Side-chain substitutions in a minibinder against an Agarivorans lipocalin-domain protein

The target is a lipocalin/cytosolic fatty-acid binding domain-containing protein from Agarivorans, or possibly one domain of it: MGVASSSATQLQCLGTEPFWGLDVEGGVIQYSDIDDNITMFELKEKLASINHTNRWIIQGADSKEGKITISLSKTEQCSDDMSDFAYEYDVTFAMGENAYSGCCNRIKN

The starting binder is a helical miniprotein of 76 residues: NVNLLRNVVQIARNVLREAREGRMSVDVAQELLGYLLHFYDHAAKRRSSMSPEGLRLLNELRSLIRQLRRVIAAMQ

Here is the predicted structure of the unmutated complex.
Amino acid sequence: MGVASSSATQLQCLGTEPFWGLDVEGGVIQYSDIDDNITMFELKEKLASINHTNRWIIQGADSKEGKITISLSKTEQCSDDMSDFAYEYDVTFAMGENAYSGCCNRIKN
Amino acid sequence: NVNLLRNVVQIARNVLREAREGRMSVDVAQELLGYLLHFYDHAAKRRSSMSPEGLRLLNELRSLIRQLRRVIAAMQ
């Protein structure tokens, strides 16, 4: 599992109802909505589950005490609910007053 | 940020393929078309500020939506 990321590896996540994006790269976590309104967090922790090799918690914070907590599971069967394409990861995260769920793939380079 | 647009274009490609291959009902295809149109309408408002890659992706999404409309018309 490529949990030990390099600056060339990016986790790209999306949801479809509603559409949103979440990108994790180089110590930065970036959320975007359908209108390209951006929310940024500095990655603070990336914790592997002590029980399973396919689950992680990623935590980020911004300078104003805003926080994001991301639960990531490598399932190889996440659905975007629009097609039969199977994504590598299921993701759930909390940000502000909301919870979000969707799918991710790792993108190299 | 062009990543969301790129991902939505890939979703549109997948939807069109499934529709063409007969693996999607007309009702589902119509619902998905609505979601893709909604996304396109929001993204197109920012056309003037897009990178060249963003513009290419936006144009591809428009093309995929047109193709999906034709496939849906053929289902009925």

The site on the target combines the nonpolar side chains of Leu14, Phe19, Trp20, Ile34 and Met82 with many acidic residues, among them Glu17, Asp23, Asp35 and Asp84. The binder meets these strands and loops with its first two helices. All structures and outcomes described here are computational predictions, judged at the interface, and none is measured.

The first step puts threonine in place of binder Arg23 and arginine in place of Leu32, which is predicted to be favorable for binding. Thr23, in a loop, gives up a salt bridge to target Asp84. On helix 2, Arg32 lies against target Met82 as leucine does, but adds hydrogen bonds to the backbone of Asp81 and Met82, the likelier source of the gain. Both substitutions enter the running best, on which each new variant is built.

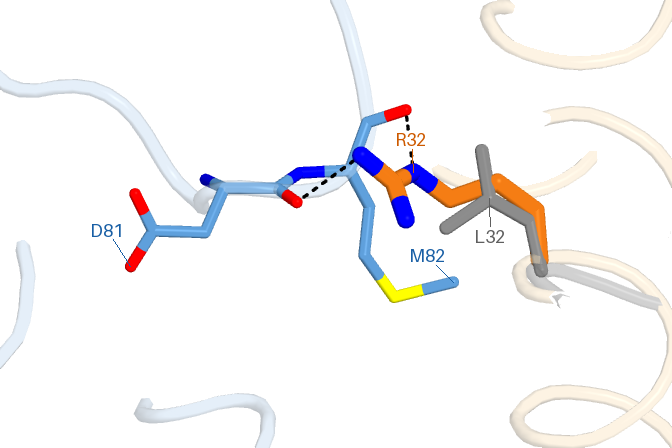
Arginine in place of Leu32 beside target Asp81 and Met82, with the old side chain gray, the new one orange and target residues blue. These views use one predicted model apiece and draw its polar contacts as dashes; the discussion ignores those that don't recur across predictions.

With aspartate in place of Asn7 and tryptophan in place of Tyr35, the binder is expected to grip far more loosely than the running best. Asp7, on helix 1, only grazes target Leu14 and brings negative charge to an acidic surface. Trp35, on helix 2, still meets target Phe19 and Met82 but loses Glu17. Either change could be responsible.

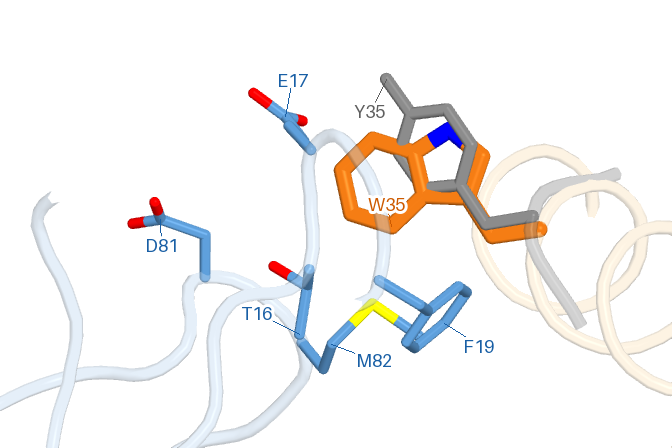
Tryptophan in place of Tyr35, with target Glu17, Phe19 and Met82.

A variant with threonine in place of Glu18 and tyrosine in place of Arg32 is modelled as binding much more loosely. It cannot be placed reliably on the target, so its contacts are unknown. Tyrosine may be unable to reproduce arginine's hydrogen bonds, although the loss of Glu18, which rests on target Ser83 and Asp84, may also count.

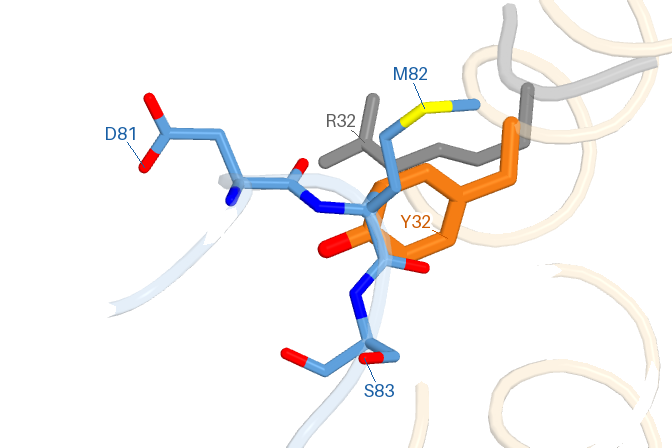
Tyrosine in place of Arg32, with target Asp81, Met82 and Ser83.

Serine in place of binder Asn1, together with valine in place of Phe39, is computed to be strongly unfavorable. At the amino terminus, Ser1 keeps a backbone hydrogen bond to target Asp36 but loses the bonds to Asp23 and Ser32. On helix 2, Val39 reaches target Ile34 but no longer Phe19, so an aromatic pairing disappears too.

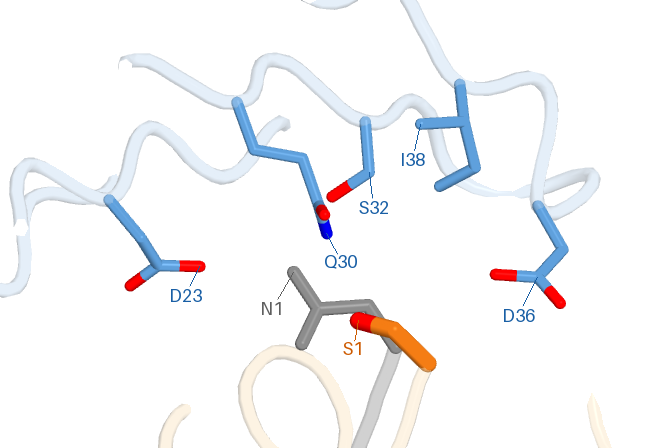
Serine in place of Asn1, with target Asp23, Ser32 and Asp36.

Once phenylalanine stands in place of Leu4 and glutamate in place of Arg46, the binder's predicted grip loosens. Whereas Leu4 sits against target Trp20, the larger ring lies against Phe19 and Ile34. Glu46 retains none of arginine's contacts with target Ile34, Asp35 and Asp36, plausibly because the aspartates repel it.

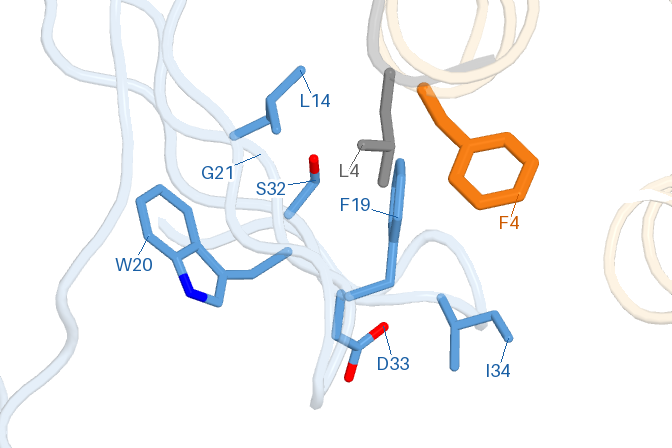
Phenylalanine in place of Leu4, with target Phe19, Trp20 and Ile34.

A binder combining aspartate in place of Asn7 with valine in place of Phe39 is predicted to bind far more loosely. No dependable arrangement of the complex emerges. Each substitution has already appeared in a much poorer variant, which casts suspicion on both without separating their effects.

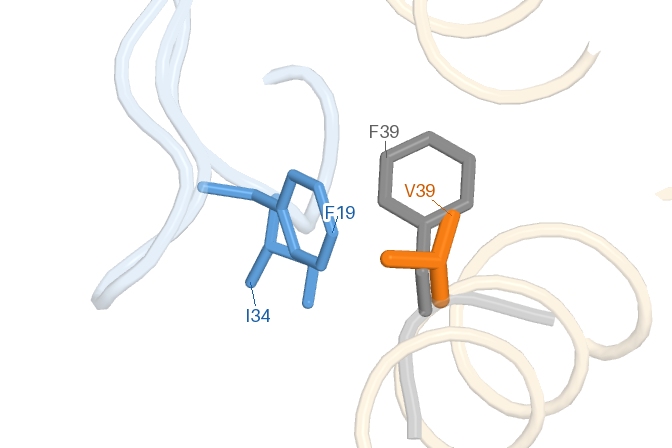
Valine in place of Phe39, overlaid on the earlier design's pose beside target Phe19 and Ile34.

Serine in place of binder Asn7 and tryptophan in place of Phe39 are together unfavorable for modelled binding. Ser7 still touches target Leu14, and Trp39 still touches target Phe19 and Ile34. Elsewhere, binder Asn1 loses its bond to target Asp23 and binder Ile11 leaves target Asp80, suggesting that the bulkier ring may shift how the binder sits.

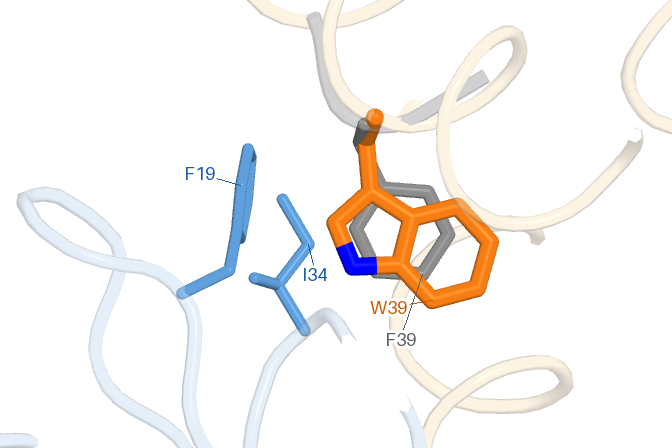
Tryptophan in place of Phe39, with target Phe19 and Ile34.

With tyrosine in place of both Leu36 and Phe39, the binder is expected to hold the target far more loosely. Tyr36 keeps target Met82 and adds Phe19, while Tyr39 keeps the partners of phenylalanine, so the contacts do not explain the result. One possibility is the cost of burying hydroxyl groups in a nonpolar patch.

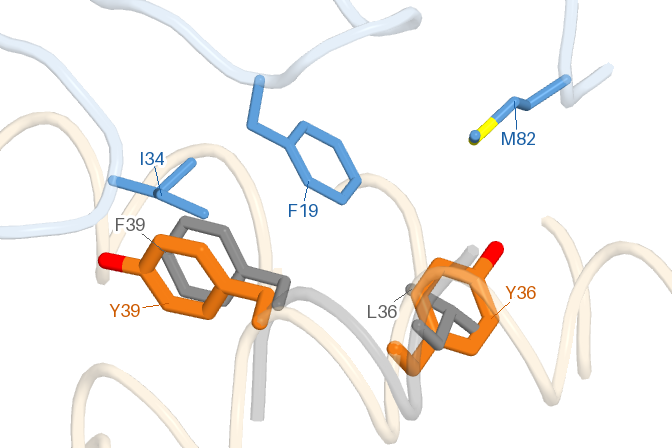
Tyrosines in place of Leu36 and Phe39, with target Phe19, Ile34 and Met82.

A variant with aspartate in place of Asn3 and lysine in place of Glu18 is predicted to bind much like the running best, and is not kept. Lys18, on helix 1, turns a like-charge encounter with target Asp84 into a salt bridge. Asp3 bonds to target Gln10 but trades a hydrogen bond with target Asp23 for a like-charge encounter. The effects may cancel.

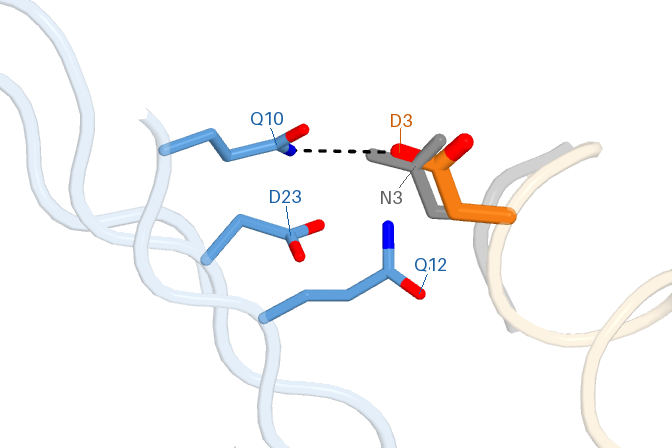
Aspartate in place of Asn3, with target Gln10, Gln12 and Asp23.

Glutamine in place of binder Asn7, again with lysine in place of Glu18, is favorable for predicted binding. Gln7 stays against target Leu14, Lys18 forms its salt bridge with target Asp84, and binder Asn14 gains a bond to that aspartate's backbone. The charge reversal is the more evident explanation, although it is never tested alone. Both substitutions are carried forward.

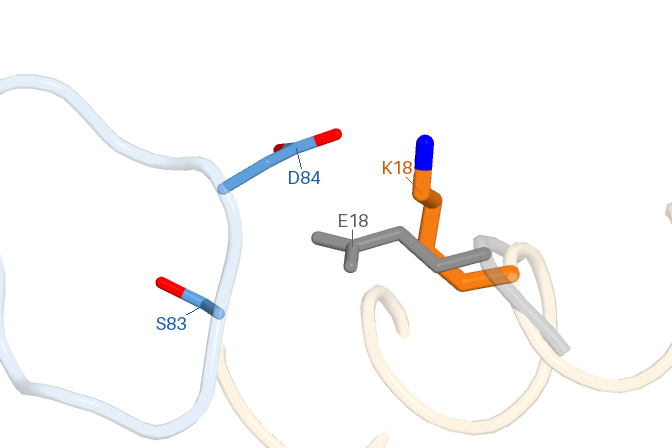
Lysine in place of Glu18, with target Ser83 and Asp84.

Once tyrosine is put in place of Asn3 and methionine in place of Arg32, the binder's computed grip is far looser. Its position on the target is too uncertain for contacts to be read. Methionine cannot donate arginine's side-chain hydrogen bonds, and tyrosine may be too large where Asn3 bonds to target Gln10, Gln12 and Asp23.

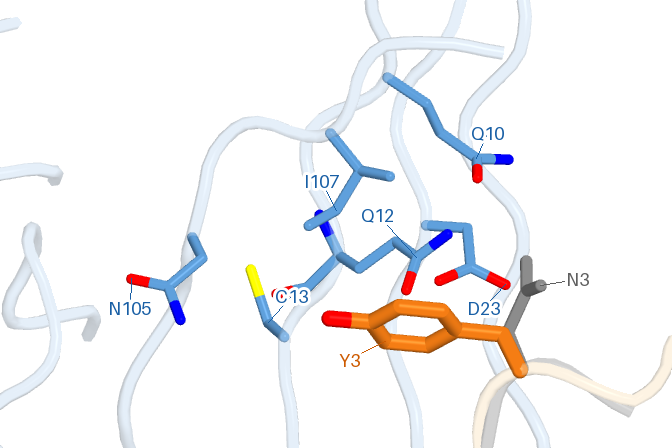
Tyrosine in place of Asn3, overlaid on the earlier design's pose beside target Gln10, Gln12 and Asp23.

A binder with lysine in place of Tyr35 and arginine in place of His42 is modelled as binding more tightly. Lys35 forms a salt bridge with target Glu17, bonds to the backbone of Thr16 and lies along Phe19 and Met82. Arg42 stays against target Ile34 and forms a salt bridge with Asp35. At each helix 2 position a hydrogen bond becomes a charge pair, which probably suits these acidic loops. Both substitutions join the running best.

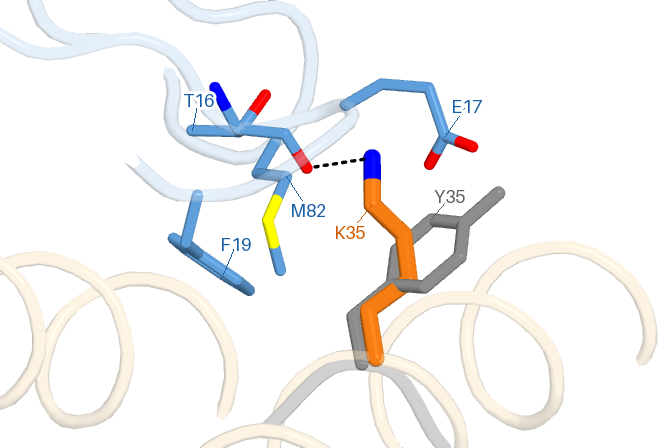
Lysine in place of Tyr35, with target Thr16, Glu17, Phe19 and Met82.

Asparagine in place of binder Gln7 and alanine in place of Pro52 are predicted to be about neutral for binding. The shorter Asn7 only brushes target Gln12 and Leu14, and position 52, on helix 3, has no lasting contact either way. Neither is kept, but the step supports the inference that Lys18 matters more than Gln7.

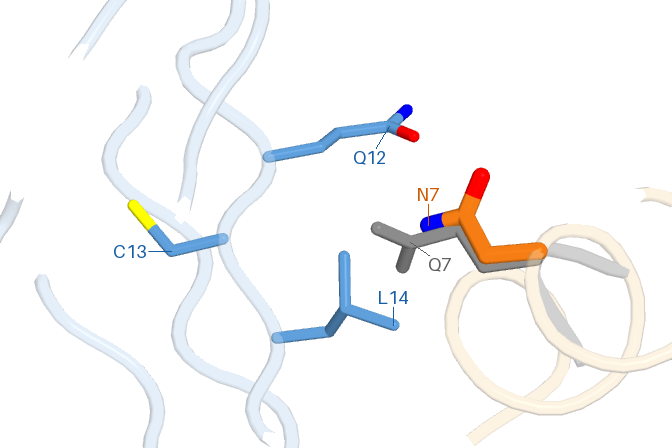
Asparagine in place of Gln7, with target Gln12, Cys13 and Leu14.

With methionine in place of Asn14 and asparagine in place of Phe39, the binder is expected to grip much more loosely. Met14 lies along target Ser83, Asp84 and Phe85 but forfeits the hydrogen bonds to Asp84. Asn39 remains beside target Phe19 and Ile34, where a small polar amide is presumably a poor substitute for a phenyl ring.

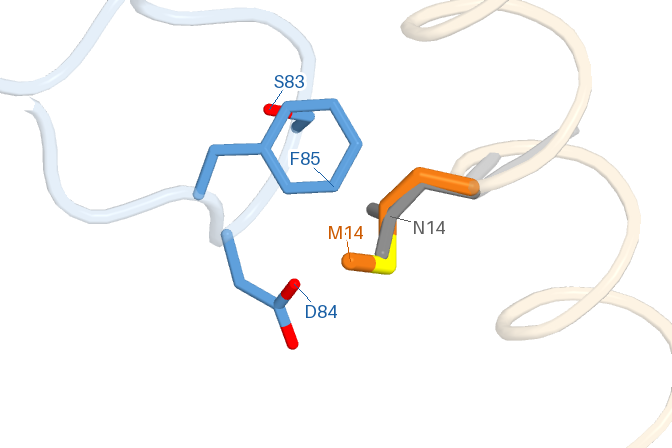
Methionine in place of Asn14, with target Ser83, Asp84 and Phe85.

A variant with glutamate in place of Leu4 and leucine in place of Arg42 is computed to bind far more loosely, and yields no trustworthy model of the complex. Judging from the running best, Glu4 would bring a charge to nonpolar target Leu14 and Trp20, while Leu42 could not form the salt bridge with target Asp35.

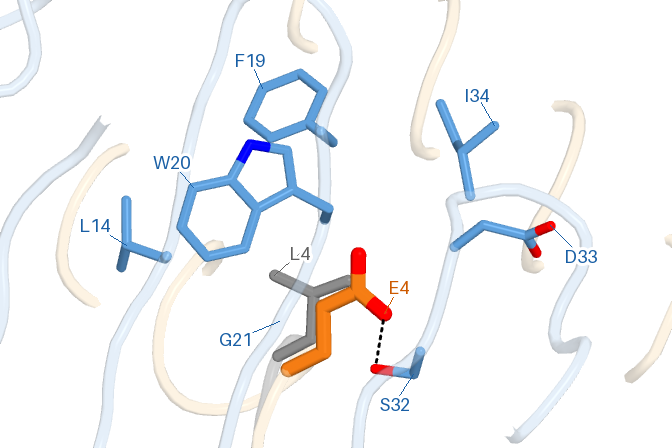
Glutamate in place of Leu4, overlaid on the earlier design's pose beside target Leu14, Phe19 and Trp20.

Serine in place of binder Asn1 and lysine in place of Arg32 are roughly neutral for predicted binding, and the running best stands. Lys32 loses the bond to target Asp81 but still rests on Met82 and bonds to its backbone. Ser1 again gives up target Asp23 and Ser32. Its tolerance here points to Val39 as the main liability in their earlier pairing.

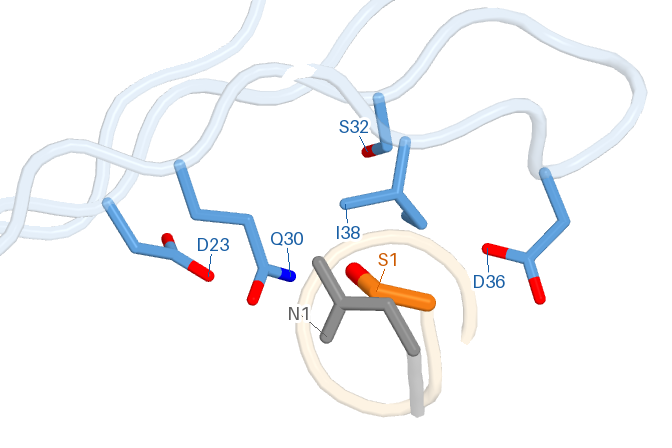
Serine in place of Asn1, with target Asp23, Gln30, Ser32 and Asp36.

The best design overall carries Gln7, Lys18, Thr23, Arg32, Lys35 and Arg42, and its confidently predicted interface ranks far above that of the starting binder: NVNLLRQVVQIARNVLRKAREGTMSVDVAQERLGKLLHFYDRAAKRRSSMSPEGLRLLNELRSLIRQLRRVIAAMQ

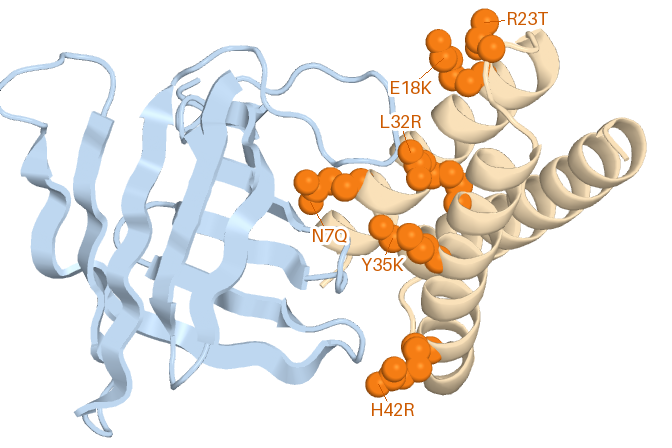
The whole final complex, with the target pale blue, the binder pale orange and side chains that differ from the start as orange spheres.

The predictions favor a binder with a nonpolar center and a positively charged rim. In the center, binder Leu4 covers target Leu14 and Trp20, binder Ile11 and Leu36 meet target Met82, and binder Phe39 spans target Phe19 and Ile34. Phenylalanine appears best at position 39, since every variant with valine, tryptophan, tyrosine or asparagine there ranks lower, although each carries a second substitution.

At the rim, the models favor long basic side chains: Arg17 and Lys18 for target Asp84, Lys35 for target Glu17, Arg42 and Arg46 for target Asp35, and arginine or lysine at position 32 for the target backbone around Met82. Small amides at binder positions 3 and 14 supply further hydrogen bonds, while positions 1 and 7 seem to tolerate some exchange among neutral polar residues. The predictions argue against acidic side chains facing this site, against added bulk or polarity in the center, and against replacing the rim's hydrogen-bond donors with nonpolar groups.